Biochemist: Which surface does our antibody Fv cover on this flavin reductase from Actinoplanes?

The target, possibly one domain of the protein, is: MDGGHRPKRPEWDCAACGRDWPCDPAREELAADTGGGTTLAVLMWTYLEDFALDAGPGPFAGAFDRFIAWTRGGTRGQ

The starting binder is: VH: QVQLQQPGTDLVKPGASVKLSCKASGYTNDFYYFHWVKQRPGQGLEWIGNIFLLDGEINQNEKFKNKATLTVDKSSSTAYMHLSSLTSEDSAVYYCAILEGLTFYWGQGTTLTVSS VL: DIVMTQSQKFMSTSVGDRVSVTCKASQNVRNVVAWYQQKPGQSPKALIYSASKRHSGVPDRFTGSGSGTDFTLTISDVQSEDLTEYFCEQYLYLPFTFGGGTKLEIK

Structural biologist: A largely helical face, running from T38 to E49 and from F64 to R72. The structures and binding outcomes are all predictions, with no measurements behind them. Binder residues carry HC or LC, for heavy or light chain; unmarked residues are the target's. Numbering is sequential along each chain.

Biochemist: Is R to L at LC position 30 expected to increase affinity?

Structural biologist: The arginine rests against L43. No, affinity is expected to stay about level, so the starting design remains the incumbent, our best so far. Leucine only grazes L43, which suggests that this contact contributes little.

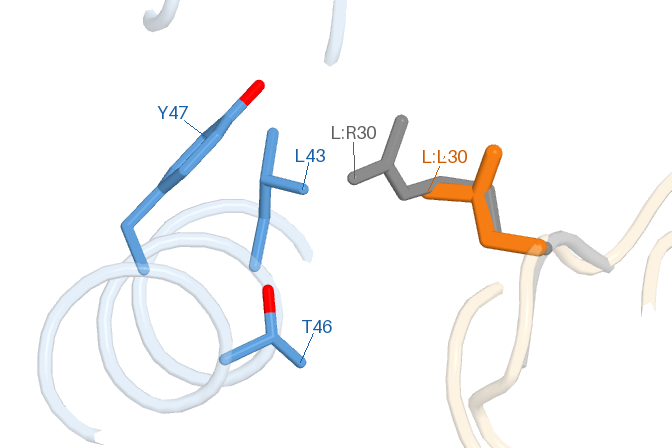
R to L at LC position 30 beside target L43, T46 and Y47, with the old side chain gray, the new one orange and target residues blue. Only one of the repeated predictions is pictured each time, with dashes for its possible hydrogen bonds; the text counts only contacts that most of the models share.

Biochemist: Would the variant with F to D at HC position 52 be preferred over the incumbent?

Structural biologist: The ring lies against R72. No, neither is predicted to bind better, and the incumbent stays. Aspartate makes a salt bridge to R72, but HC E57 loses its own bridge and packing there, and HC F31 leaves I68. One charge pair seems simply to replace another.

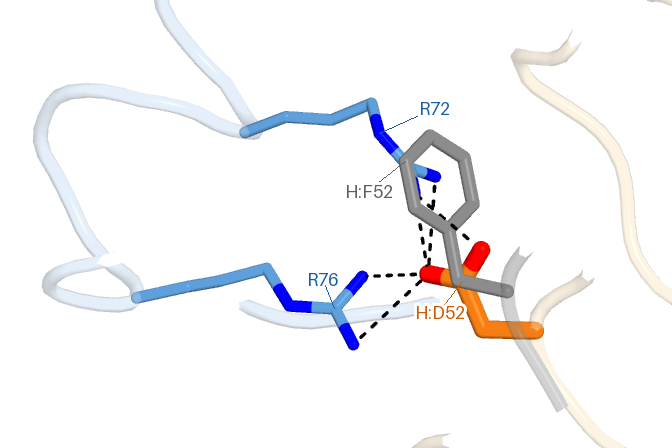
F to D at HC position 52, with target R72 and R76.

Biochemist: Does Y to Q at HC position 33 cost us any binding?

Structural biologist: The tyrosine touches T38 and hydrogen-bonds to R72. No, the variant gains predicted binding and becomes the incumbent. Glutamine merely brushes T38 and A41, but HC F52 now reaches T38 and HC L54 reaches R72, while HC F31 loses I68. A smaller side chain may let its neighbours settle closer.

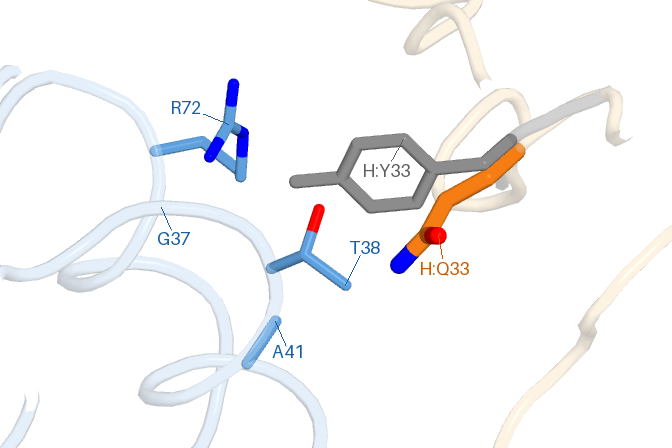
Y to Q at HC position 33, with target T38, A41 and R72.

Biochemist: Give a verdict on F to I at HC position 31: tighter, looser or the same?

Structural biologist: That phenylalanine sits against F64, A69 and R72. Looser, by prediction, so we keep it. Isoleucine retains F64 and R72 but misses A69. A branched side chain probably covers this patch less well than a broad ring.

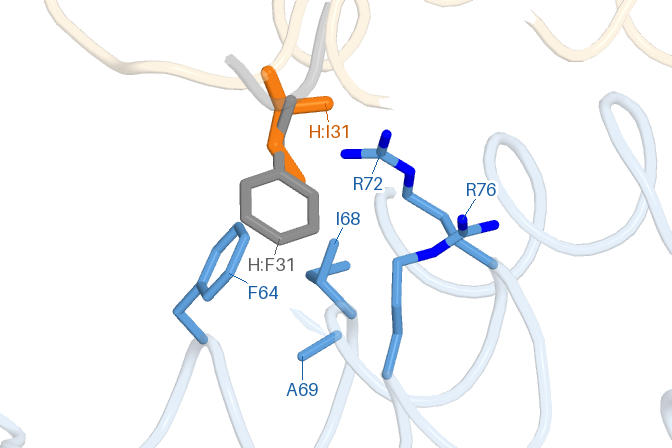
F to I at HC position 31, with target F64, I68, A69 and R72.

Biochemist: Can the variant with L to F at HC position 102 out-bind the incumbent?

Structural biologist: The leucine nestles among V42, W45, T46 and E49. No, the variant is predicted to fall far short, and leucine stays. No reliable bound arrangement emerges, so I can only suspect that the ring is too bulky for this spot.

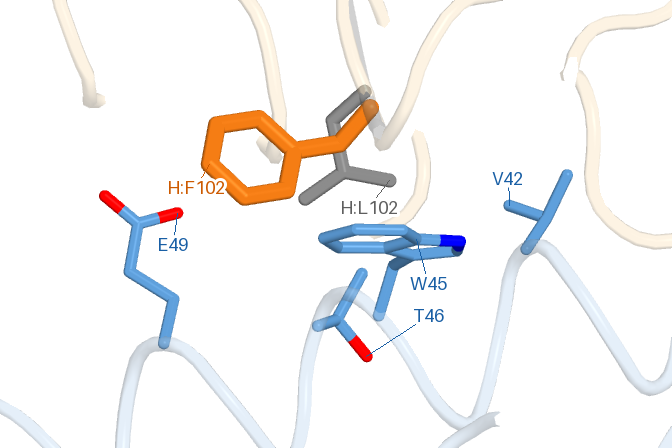
L to F at HC position 102, with target V42, W45, T46 and E49.

Biochemist: Should we expect higher affinity from N to F at HC position 29?

Structural biologist: The asparagine has no consistent contact with the target. No, about the same affinity is expected, so the change is left behind. Phenylalanine does reach F64, but a contact at what is probably the rim may add little.

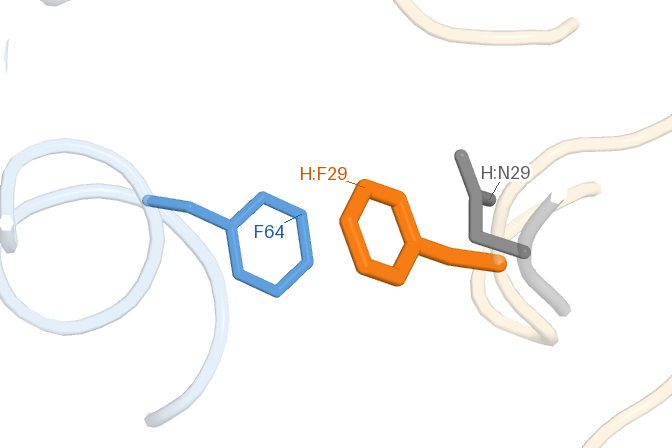
N to F at HC position 29, with target F64.

Biochemist: Would G to D at HC position 101 be preferred for engaging the target?

Structural biologist: The glycine just skims W45. No, the incumbent is predicted to bind far better. Aspartate presses against W45, and HC L54 loses R72. Burying a charge beside an indole is likely costly, and the loop may also need glycine's flexibility.

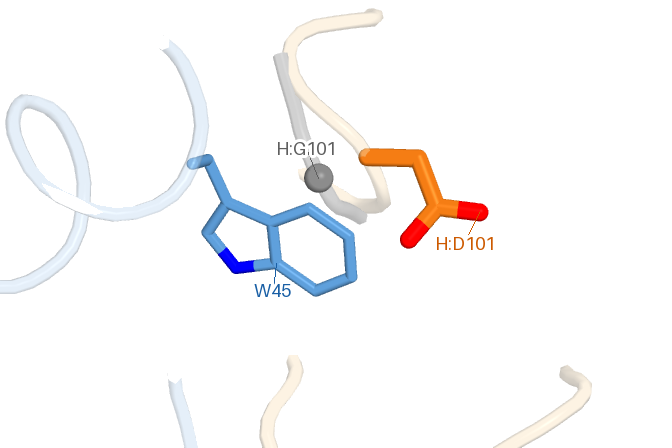
G to D at HC position 101, with target W45.

Biochemist: Is there a binding cost to L to W at LC position 94?

Structural biologist: The leucine leans on T38. No, modelled binding improves, and this becomes the incumbent. Tryptophan keeps T38 and adds a backbone hydrogen bond to T39. Around T38, HC Q33 gains a hydrogen bond, HC N50 trades its bond for packing, and HC N59 shifts its bond to the target's backbone. LC L92 loses its packing against T39. The benefit may come from this broader refitting around the two threonines.

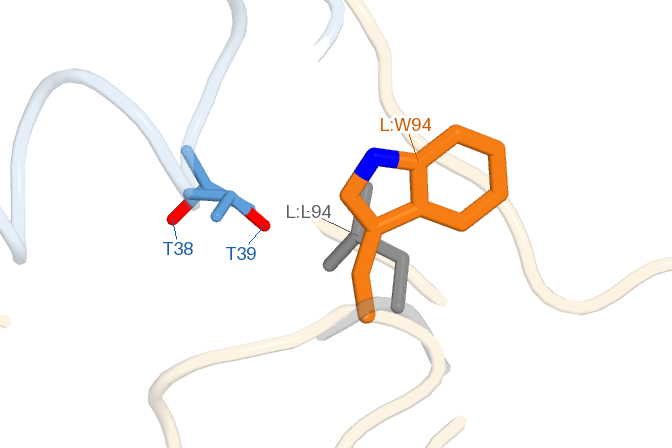
L to W at LC position 94, with target T38 and T39.

Biochemist: On this background, is F to I at HC position 31 tighter, looser or the same?

Structural biologist: The ring still meets F64, A69 and R72. Much looser in the prediction, so phenylalanine stays. Isoleucine touches F64, I68 and R72 but again misses A69, and HC L54 comes away from R72. Losses on both backgrounds suggest that hydrophobicity alone cannot replace the ring's shape.

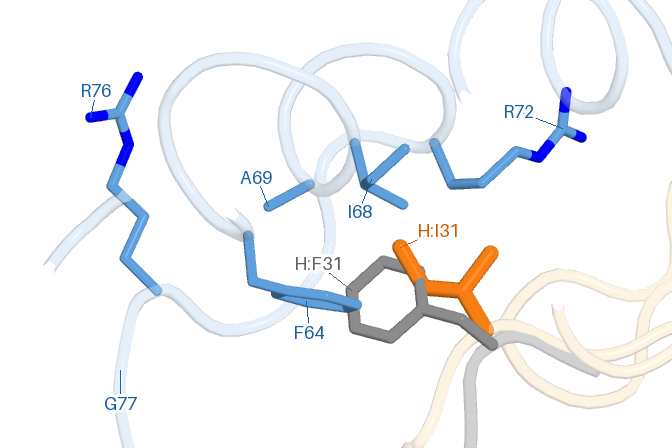
F to I at HC position 31, with target F64, I68, A69 and R72.

Biochemist: Can a variant with R to H at LC position 30 and K to R at LC position 53 beat the incumbent?

Structural biologist: LC R30 contacts L43, and LC K53 forms a salt bridge with E49. No, it is computed to fall far short, and we keep neither change. There is no trustworthy placement to explain why. Leucine is tolerated at LC position 30, but histidine may behave differently, so I can't assign the loss to either change.

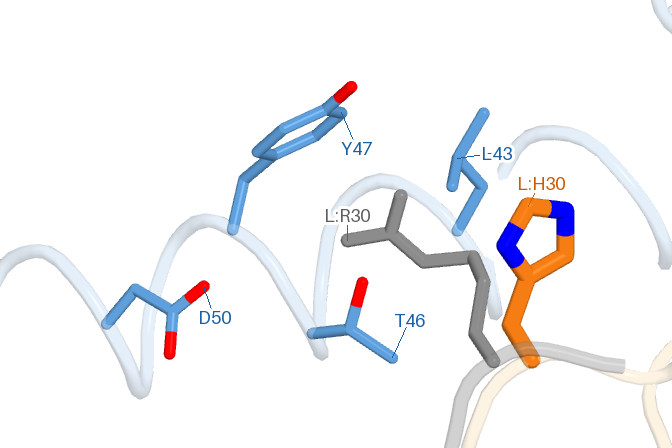
R to H at LC position 30, with target L43, T46, Y47 and D50.

Biochemist: Are T to R at HC position 103 and Y to W at LC position 93 together expected to raise affinity?

Structural biologist: The threonine makes no lasting target contact, while the tyrosine lies on T39. Yes, an increase is expected, and both changes enter the incumbent. LC W93 spans T34 as well as T39; HC R103 still has no steady partner on the target. The larger ring's reach is a plausible reason, but the arginine could act indirectly, and neither change is tested alone.

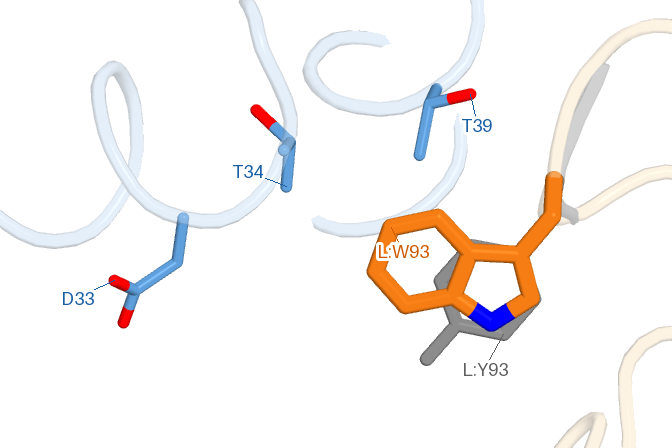
Y to W at LC position 93, with target D33, T34 and T39.

Biochemist: Would the variant with N to F at HC position 59 be preferred over the incumbent?

Structural biologist: The asparagine touches T38 and hydrogen-bonds to its backbone. No, the incumbent is predicted to bind better. Phenylalanine contacts G37 and T38 but cannot make that bond; HC N50 also loses T38, and LC V32 loses V42. Nonpolar contact apparently fails to repay the lost polar one.

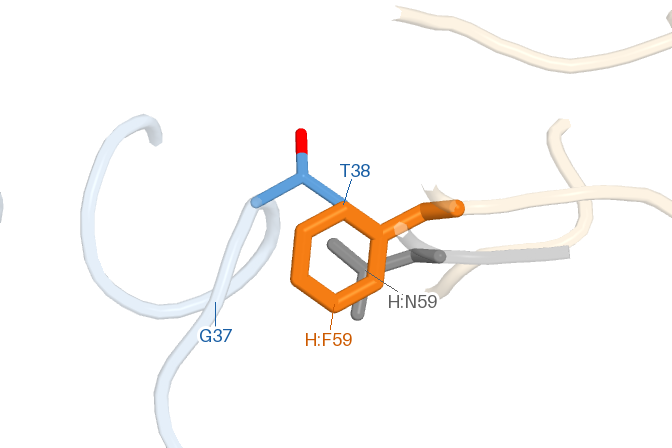
N to F at HC position 59, with target G37 and T38.

Biochemist: Does Y to F at LC position 91 cost us anything?

Structural biologist: The tyrosine makes only glancing contact with V42. No cost; predicted binding holds, though without a gain the incumbent stays. Phenylalanine sits more fully against V42, and the hydroxyl appears dispensable.

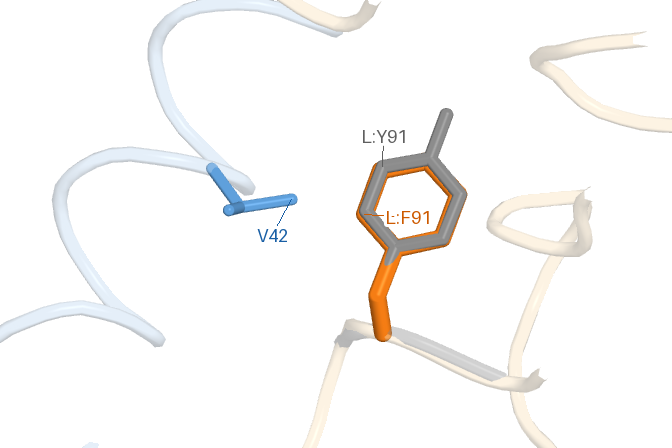
Y to F at LC position 91, with target V42.

Biochemist: What is the verdict on F to R at HC position 52 with E to S at HC position 57: tighter, looser or the same?

Structural biologist: HC F52 now covers G37, T38, A41 and R72, and HC E57 pairs with R72's charge. Far looser, as computed, so both changes are dropped. The variant has no dependable bound model. Adding a positive charge near R72 while removing an acidic partner could cause repulsion, though the two effects can't be separated.

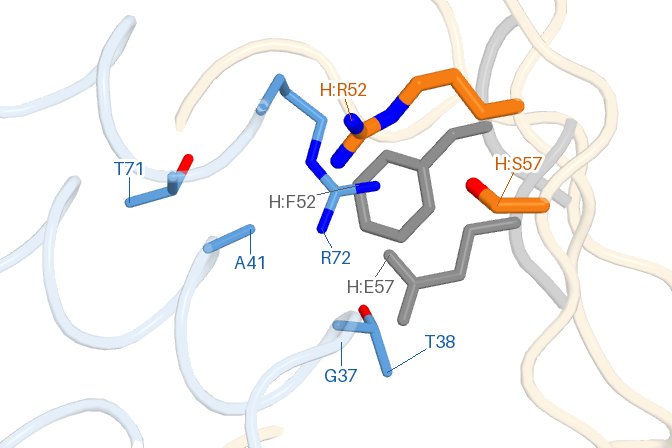
F to R at HC position 52 and E to S at HC position 57, laid onto the earlier design's pose, with target G37, T38, A41 and R72.

Biochemist: Can the variant with L to Y at HC position 102 out-bind the incumbent?

Structural biologist: Here the leucine contacts W45, T46 and E49. No, predicted binding falls a long way short, and we keep leucine. As with phenylalanine, no convincing complex emerges, which strengthens the inference that this site lacks room for an aromatic ring.

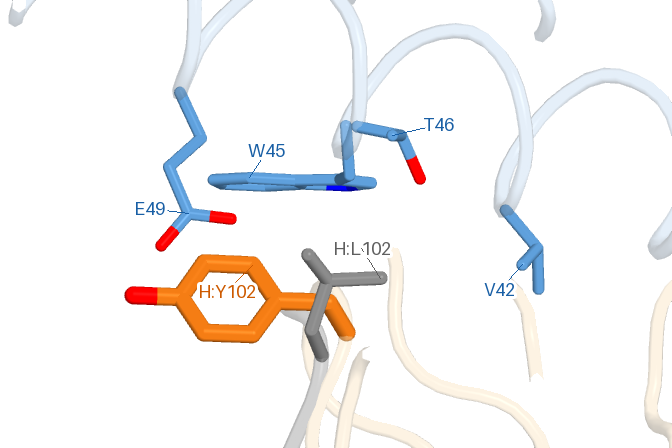
L to Y at HC position 102, with target V42, W45, T46 and E49.

Biochemist: Is L to K at LC position 92 expected to increase affinity?

Structural biologist: The leucine lies across T39 and L43, with a backbone hydrogen bond to T39. No, a large decrease is expected, and the incumbent stands. The variant can't be placed with confidence, but lysine would presumably bring an unpaired charge onto a largely nonpolar patch.

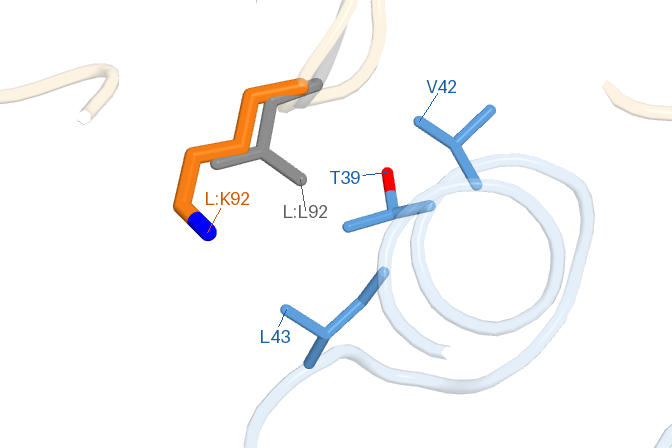
L to K at LC position 92, laid onto the earlier design's pose, with target T39, V42 and L43.

Biochemist: Which design comes out best overall?

Structural biologist: The one carrying Y to Q at HC position 33, T to R at HC position 103, Y to W at LC position 93 and L to W at LC position 94. It is predicted to bind far better than the start, with a confidently modelled interface.

Its sequence is: VH: QVQLQQPGTDLVKPGASVKLSCKASGYTNDFYQFHWVKQRPGQGLEWIGNIFLLDGEINQNEKFKNKATLTVDKSSSTAYMHLSSLTSEDSAVYYCAILEGLRFYWGQGTTLTVSS VL: DIVMTQSQKFMSTSVGDRVSVTCKASQNVRNVVAWYQQKPGQSPKALIYSASKRHSGVPDRFTGSGSGTDFTLTISDVQSEDLTEYFCEQYLWWPFTFGGGTKLEIK

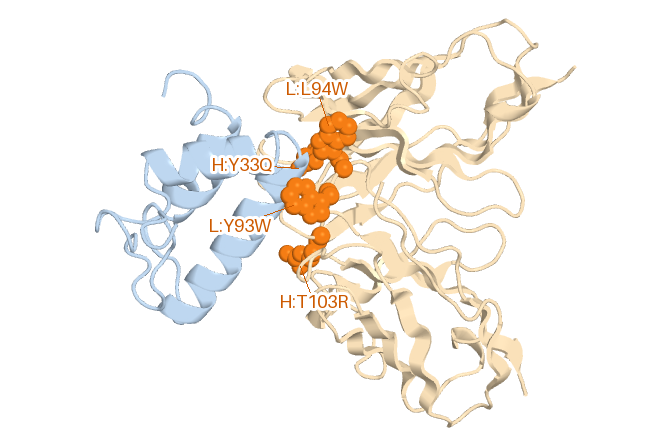
The whole final complex, with the target pale blue, the binder pale orange and side chains that differ from the start as orange spheres.

Biochemist: So what does this target want from a binder?

Structural biologist: Around T38 and T39, the predictions favor polar partners backed by broad rings. HC Q33 and HC N59 supply hydrogen bonds, while LC W94 and LC F96 supply packing. LC W93 extends the cover to T34, although its benefit is seen only together with HC R103.

At R72, the favored design offers the acids HC D55 and HC E57, with HC F52 and HC L54 alongside; aspartate at HC position 52 ties on the starting background. The patch around F64 and A69 prefers phenylalanine to isoleucine at HC position 31. Along the helix from V42 to E49, the predictions favor leucines at HC position 102 and LC position 92 and glycine at HC position 101, with LC K53 retained opposite E49.

They argue against aromatic bulk at HC position 102, aspartate beside W45, lysine at LC position 92, giving up the hydrogen bond from HC N59, and probably a more positive surface facing R72. An extra hydrophobic contact alone, as at HC position 29 or LC position 91, brings no predicted gain.